# Swapping side chains in an antibody against a DUF2769 protein

The target is a DUF2769 domain-containing protein from Methanobacteriaceae.

Target sequence: MVKFEEIVEKIDRLSGKERAKELEKVAKDCVCPHCPSYNECADKKVEYAFCINGKSESCIDTELGCLCPTCPLAQEYQIGVMYNFYCIRGSEKEQKSDN

Starting antibody Fv, numbered sequentially along each chain: VH: QVQLVQSGAEVKKPGSSVKVSCKASGGTLSNYLISWVRQAPGQGLEYLGYIKPSLSAANYNEKFKGRVTITADKSTSTAYMELSSLRSEDTAVYYCARLDVERRLTYFQFSVWGQGTMVTVSS VL: DVVMTQSPLSLPVTLGQPASISCRSSQSLVAGSGNTYLNWFQQRPGQSPRRLIYKASSRASGVPDRFSGSGSGTDFTLKISRVEAEDVGVYYCMQNLYLPFTFGQGTKLEIK

Folding the sequences together gives this model.
Amino acid sequence: MVKFEEIVEKIDRLSGKERAKELEKVAKDCVCPHCPSYNECADKKVEYAFCINGKSESCIDTELGCLCPTCPLAQEYQIGVMYNFYCIRGSEKEQKSDN
Amino acid sequence: QVQLVQSGAEVKKPGSSVKVSCKASGGTLSNYLISWVRQAPGQGLEYLGYIKPSLSAANYNEKFKGRVTITADKSTSTAYMELSSLRSEDTAVYYCARLDVERRLTYFQFSVWGQGTMVTVSS
Amino acid sequence: DVVMTQSPLSLPVTLGQPASISCRSSQSLVAGSGNTYLNWFQQRPGQSPRRLIYKASSRASGVPDRFSGSGSGTDFTLKISRVEAEDVGVYYCMQNLYLPFTFGQGTKLEIK
């Protein structure tokens, strides 16, 4: 099983179109766009996979509910157990390093 | 109080499609998820998928992916479920239900159910 | 998919007597937050399902206190302390942790 940290490291080595292609592949089952906290601002900026990418830059500021425990991406990599609300609180890596 | 009112019963031939509506009464769909669940006669409940109406973002049970389409119209506060390539096994009552997640929480609840729509598929 | 298994599937009960319905999941329904993603629904004859219990043991608004839920992990129980005529119907457990959400087969409660 590929660990979440290895996937993040692989993506972090990429930039531009290559990063976008790899992220789209890894996060194909991301449910962030369905989340109650997700909004039109984030949709227009094509923000998603906050568990990898970190918190929303300027769009999501209110914790209206979180789908991370139910998200197939989070479940596959066994994240969303200790941390959640990645769109507001930061990525799995960021929240893990703060604790 | 929010109520969910569904369209009336339908009789369809095998191979056709059906589109069931679910209108929010006494509220709007903009901040809630709407799910679809079906129940064949004398059988249990089966989850089909949900939609976030404000963004028309849908998630599907893989069993039905490719045959089910869930959509929403914010201006009319109405969600839709369309099932294509109908078979006799698709004969069921189709329910819509509101999924809530309370502020700062991570728990879905089916808080409000529609009255159900009987879809009969027969030759 | 998470398999939800109910027993019994048919439950004839004498009015005023207790009833107990079991539900087992193929995977743990406890998330890291401590929440348990197990729900109970009641479906009276000819009606839509109605929420009874969420988070394994919390009663939904308007549900009489004769209904109680218990259990954690993979094993759950719905109890009715004294069955009334209005309790006739089918009872479903449902998990909402893993997509797709899945229901038990249902337990039909009938008055003897």

The structures and binding effects described here, however plausible, are computed rather than measured.

## Round 1: heavy T106→F

Heavy T106, in CDR-H3, rests against target C66 and P69. The swap replaces its small, branched side chain with an aromatic ring. Carrying T106→F, the antibody forms a weaker predicted interaction than the starting sequence, which remains the working design.

The variant has no reliable modelled pose, so its contacts are unknown. Threonine may fit this spot too closely for a ring to take its place.

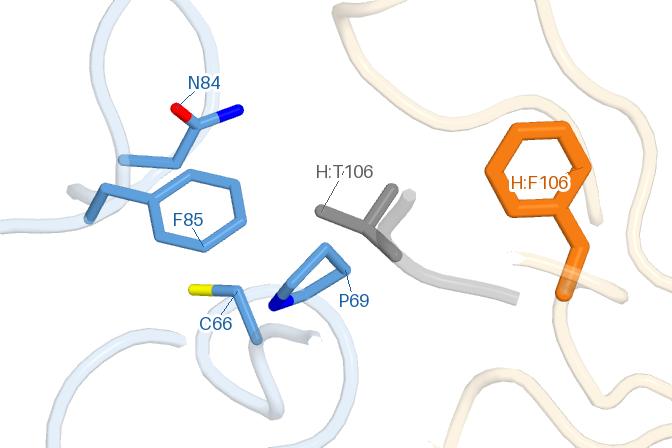
Heavy T106→F overlaid on the earlier pose, with the old side chain in gray, the new one in orange and target C66, P69, N84 and F85 in blue. Each close-up shows one of several predicted models, with close polar atoms joined by dashes; the discussion ignores those that don't recur across predictions.

## Round 2: heavy R103→H

Heavy R103, also in CDR-H3, lies against target L64 and here becomes histidine. All told, the R103→H variant is predicted to bind more weakly, and arginine stays.

Where the histidine would sit is uncertain. Arginine's long, flexible stem can cover a hydrophobic neighbor such as leucine, and a shorter, stiffer side chain may lack the reach.

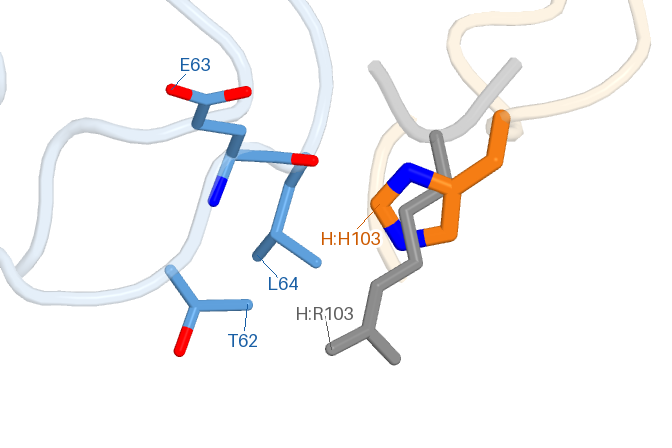
Heavy R103→H overlaid on the earlier pose, beside target T62, E63 and L64.

## Round 3: heavy F108→Q

Glutamine replaces heavy F108, a CDR-H3 residue whose ring contacts target L67 and T70. F108→Q is a predicted loss for binding and is dropped.

No dependable structure emerges. The likely cost is hydrophobic contact, since a flexible polar amide is a poor substitute for a flat, oily ring beside leucine.

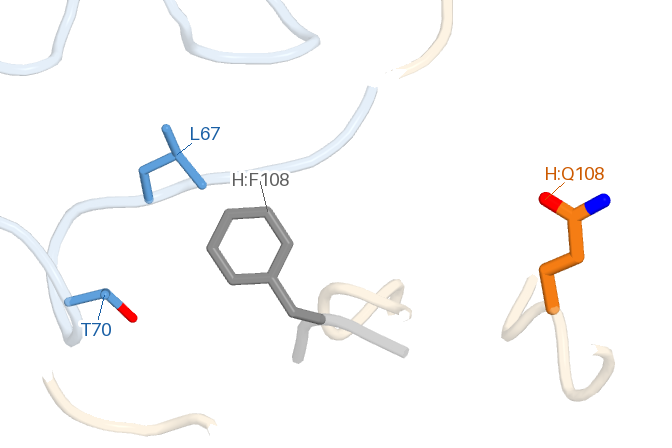
Heavy F108→Q overlaid on the earlier pose, with target L67 and T70.

## Round 4: heavy A58→H

Heavy A58, in CDR-H2, only grazes target H34, and histidine gives it a much larger side chain. Relative to the working design, A58→H is predicted to bind worse, so alanine remains.

The new ring cannot be placed with confidence. Heavy Y50 and K52 already contact target H34, so there may be little room for another bulky group.

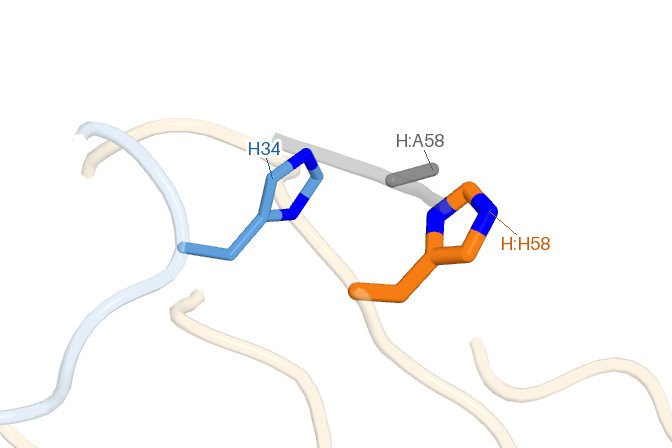
Heavy A58→H next to target H34.

## Round 5: heavy V101→I

Heavy V101, in CDR-H3, nestles against target P36 and G65. Isoleucine keeps its branching and adds a carbon. If V101→I is introduced, binding is expected to weaken, so valine is retained.

The variant's contacts are unresolved. Glycine has no side chain, which puts valine directly against the target backbone, where even a small addition may be hard to accommodate.

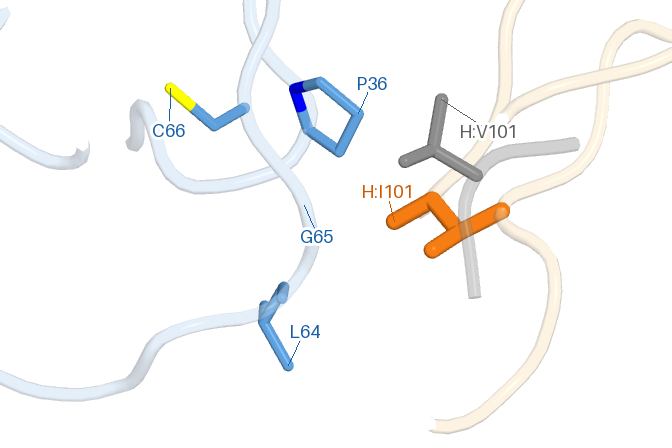
Heavy V101→I overlaid on the earlier pose, with target P36, L64, G65 and C66.

## Round 6: heavy L55→W

Heavy L55, in CDR-H2, lies across target Y38, N39, E40 and D43, and this round makes it tryptophan. Given L55→W, the variant is expected to fall short of the working design in binding, and it is set aside.

There is no trustworthy pose to inspect. This largely polar patch plausibly accepts a compact leucine more readily than a broad, rigid double ring.

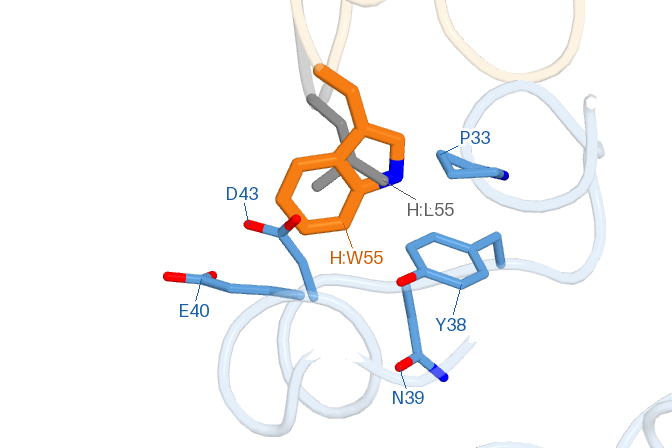
Heavy L55→W with target P33, Y38, N39, E40 and D43.

## Round 7: heavy E102→D

Heavy E102, in CDR-H3, brushes target L64 and G65. Aspartate keeps the negative charge on a shorter side chain. Carrying E102→D, the antibody forms a stronger predicted interaction with the target, and this variant becomes the working design.

The aspartate makes no lasting target contact, and the backbone hydrogen bond between heavy R104 and target E63 disappears. The contacts therefore do not explain the gain. An indirect effect on loop shape is one possibility.

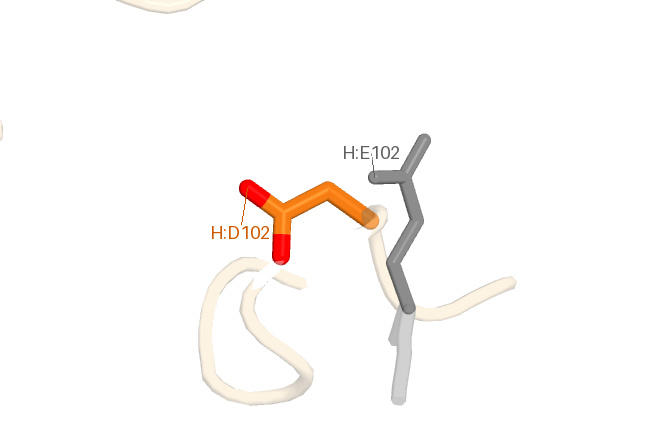
Heavy E102→D, with the earlier antibody overlaid on the new pose and no target residue near enough to draw.

## Round 8: heavy K52→I

Heavy K52, in CDR-H2, leans on target H34 and Y38 and hydrogen-bonds to the backbone of target C35 and Y38. Isoleucine takes its place. All told, the K52→I variant is predicted to bind far more weakly, and lysine stays.

Although the new pose is uncertain, isoleucine's side chain cannot donate hydrogen bonds. Losing an amino group that reaches the target's backbone carbonyls probably accounts for much of the drop.

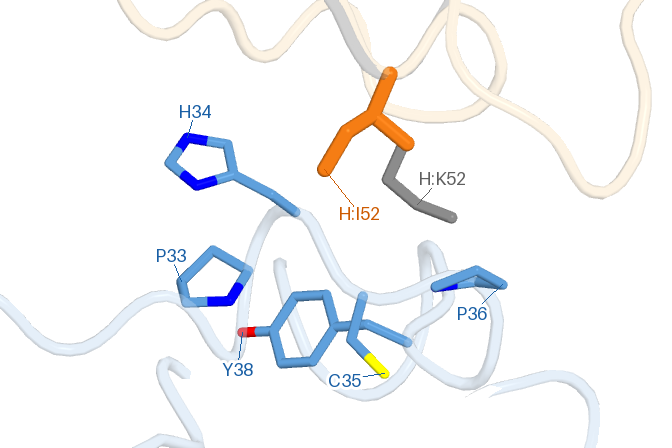
Heavy K52→I overlaid on the earlier pose, with target P33, H34, C35, P36 and Y38.

## Round 9: heavy L55→I/light L97→D

In the working design, heavy L55 contacts target Y38, N39 and E40. Light L97, in CDR-L3, sits against target P69 and hydrogen-bonds through its backbone to target Q75. Heavy L55→I/light L97→D is a large predicted loss for binding, and neither swap is kept.

No clear arrangement emerges. Isoleucine moves a branch point, while aspartate puts a charge beside a nonpolar proline ring. The latter seems more disruptive, but this pairing cannot separate their effects.

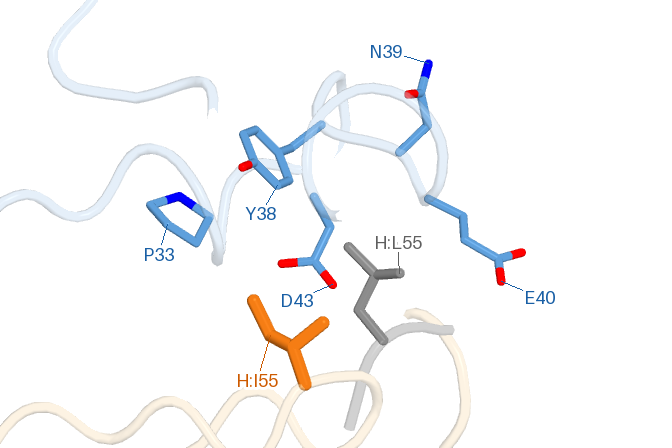
Heavy L55→I with target P33, Y38, N39, E40 and D43.

## Round 10: light G32→E

Light G32, in CDR-L1, makes only glancing contact with target V81 and here becomes glutamate. Relative to the working design, G32→E is predicted to bind far worse, so glycine remains.

The glutamate's contacts are unknown. The loop may need a backbone shape that glycine adopts most easily, or a charged side chain may sit poorly beside valine.

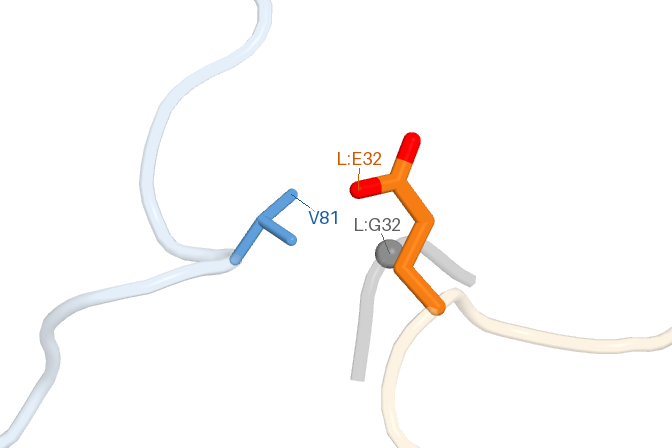
Light G32→E near target V81.

## Round 11: light L97→S

Light L97, with its side chain on target P69 and its backbone bonded to target Q75, now changes alone to serine. If L97→S is introduced, binding is expected to weaken sharply, so leucine is retained.

The variant cannot be positioned reliably. Serine could in principle keep the backbone bond, which points to lost hydrophobic contact with the proline. That reading also fits the aspartate variant in round 9.

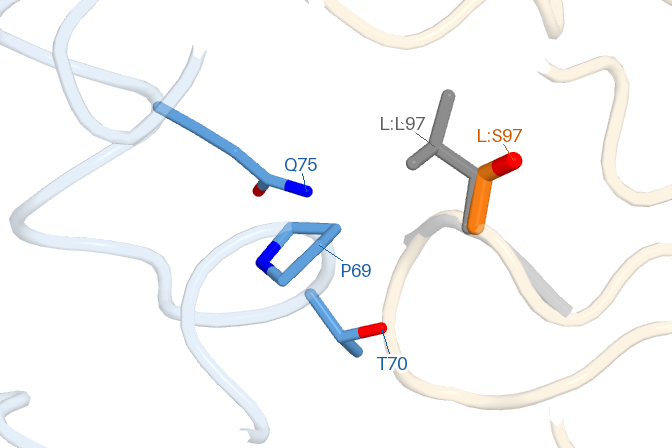
Light L97→S overlaid on the earlier pose, with target P69, T70 and Q75.

## Round 12: light Y37→F/N96→T

Light Y37, in CDR-L1, also touches target P69, while light N96, in CDR-L3, skims target T70. Given Y37→F/N96→T, the variant is expected to fall far short of the working design in binding, and both swaps are discarded.

The resulting contacts are unclear. Removing the tyrosine hydroxyl or trading an amide for branched threonine could disturb the loops around the target proline, but neither swap can be blamed alone.

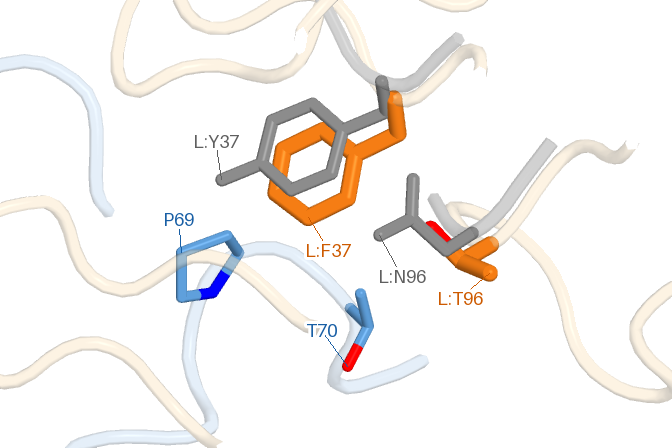
Light Y37→F/N96→T with target P69 and T70.

## Round 13: heavy L33→Y

Heavy L33, in CDR-H1, is just within reach of target H34, and tyrosine replaces it. Carrying L33→Y, the antibody forms a far weaker predicted interaction than the working design, which stays unchanged.

Without a convincing pose, crowding is only a guess. It would echo round 4, where another ring is added close to the same target histidine.

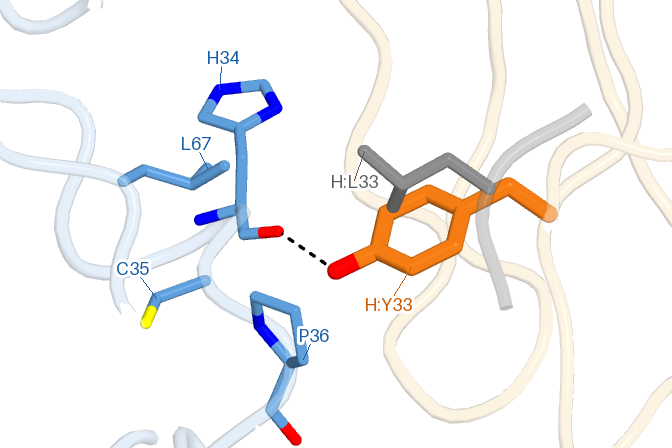
Heavy L33→Y with target H34, C35, P36 and L67.

## Round 14: heavy L105→G/light Y98→F

Heavy L105, in CDR-H3, shares a backbone hydrogen bond with target C66 at the start but has no persistent target contact in the working design. Light Y98, in CDR-L3, rests on target Q75. All told, the heavy L105→G/light Y98→F variant is predicted to bind more strongly, and both swaps enter the working design.

Heavy G105 forms the backbone bond to target C66, light F98 still touches target Q75, and heavy N59 gains contact with target H34. Glycine's flexibility may help the backbones align, while phenylalanine preserves the ring contact without a hydroxyl. Neither swap is tested alone, so the credit belongs to the pair.

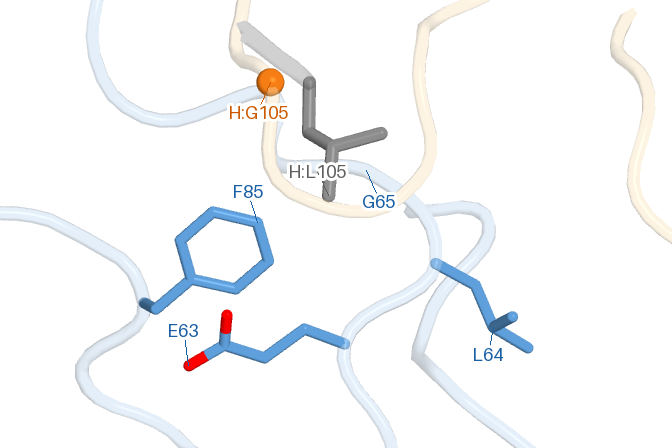
Heavy L105→G with target E63, L64, G65 and F85.

## Round 15: light S33→Q

Light S33, in CDR-L1, lightly touches target V81 and here becomes the longer glutamine. S33→Q is a predicted gain for binding and joins the working design.

Light Q33 forms a backbone-to-backbone hydrogen bond with target V81, while heavy N59 loses its contact with target H34. Serine has the same backbone atoms, so glutamine probably helps indirectly, by changing how the loop settles.

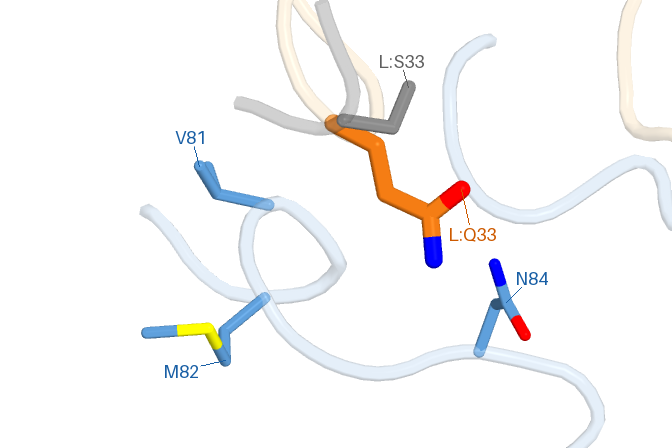
Light S33→Q with target V81, M82 and N84.

## Round 16: heavy T106→N

Heavy T106 now contacts target C66, P69 and N84. Asparagine offers similar bulk with a more polar tip. Relative to the working design, T106→N is predicted to bind worse, and threonine stays.

The asparagine touches target C66 and hydrogen-bonds to its backbone, but no longer rests on target P69 or N84. Heavy R103 loses its packing against target L64 and its backbone bond to target G65, and heavy G105 loses its bond to target C66. The new bond apparently comes at the expense of the loop's wider fit. Together with round 1, this suggests that threonine's compact, branched shape matters.

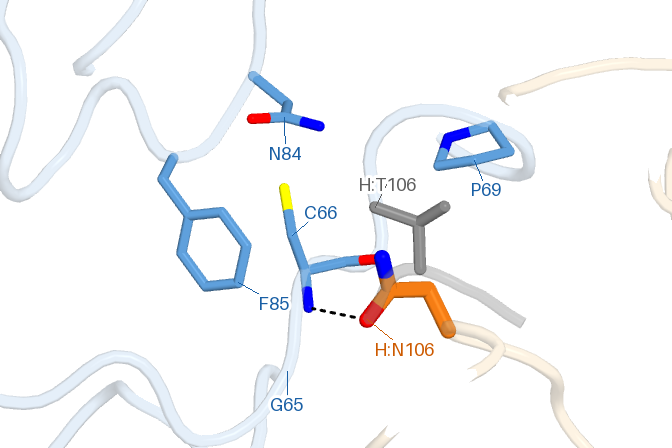
Heavy T106→N with target G65, C66, P69, N84 and F85.

## What this target wants from a binder

The best design carries heavy E102→D/L105→G and light S33→Q/Y98→F. It is predicted to bind far better than the start, with moderate confidence in its modelled interface.

Final sequence: VH: QVQLVQSGAEVKKPGSSVKVSCKASGGTLSNYLISWVRQAPGQGLEYLGYIKPSLSAANYNEKFKGRVTITADKSTSTAYMELSSLRSEDTAVYYCARLDVDRRGTYFQFSVWGQGTMVTVSS VL: DVVMTQSPLSLPVTLGQPASISCRSSQSLVAGQGNTYLNWFQQRPGQSPRRLIYKASSRASGVPDRFSGSGSGTDFTLKISRVEAEDVGVYYCMQNLFLPFTFGQGTKLEIK

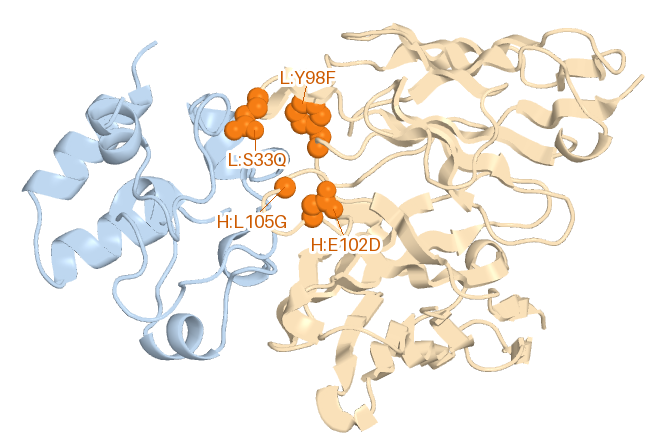
The final complex, with the target in pale blue, the antibody in pale orange and side chains that differ from the start as orange spheres.

The predictions favor a CDR-H3 that follows the target backbone from L64 to C66, hydrogen-bonding through heavy R103 and G105. Around those bonds, they prefer compact heavy V101 and T106, the shorter acid at heavy 102, and aromatic heavy F108 against target C66 and L67. Heavy R104 adds a salt bridge to target E63, although it also lies near the like charge of target R89.

In CDR-H2, the favored arrangement has heavy Y50 contacting and hydrogen-bonding to target H34, heavy K52 donating hydrogen bonds to the target backbone, and heavy L55 covering target Y38 and its neighbors. On the light chain, aromatic Y37 and hydrophobic L97 meet target P69, light F98 rests on target Q75, and light Q33 pairs its backbone with target V81.

The predictions argue against adding rings near target H34, enlarging snug side chains, making hydrophobic contacts polar, removing the amino group of heavy K52, or putting glutamate in place of light G32. They favor keeping those positions intact while allowing changes that appear to help the loops lie against the target's backbone.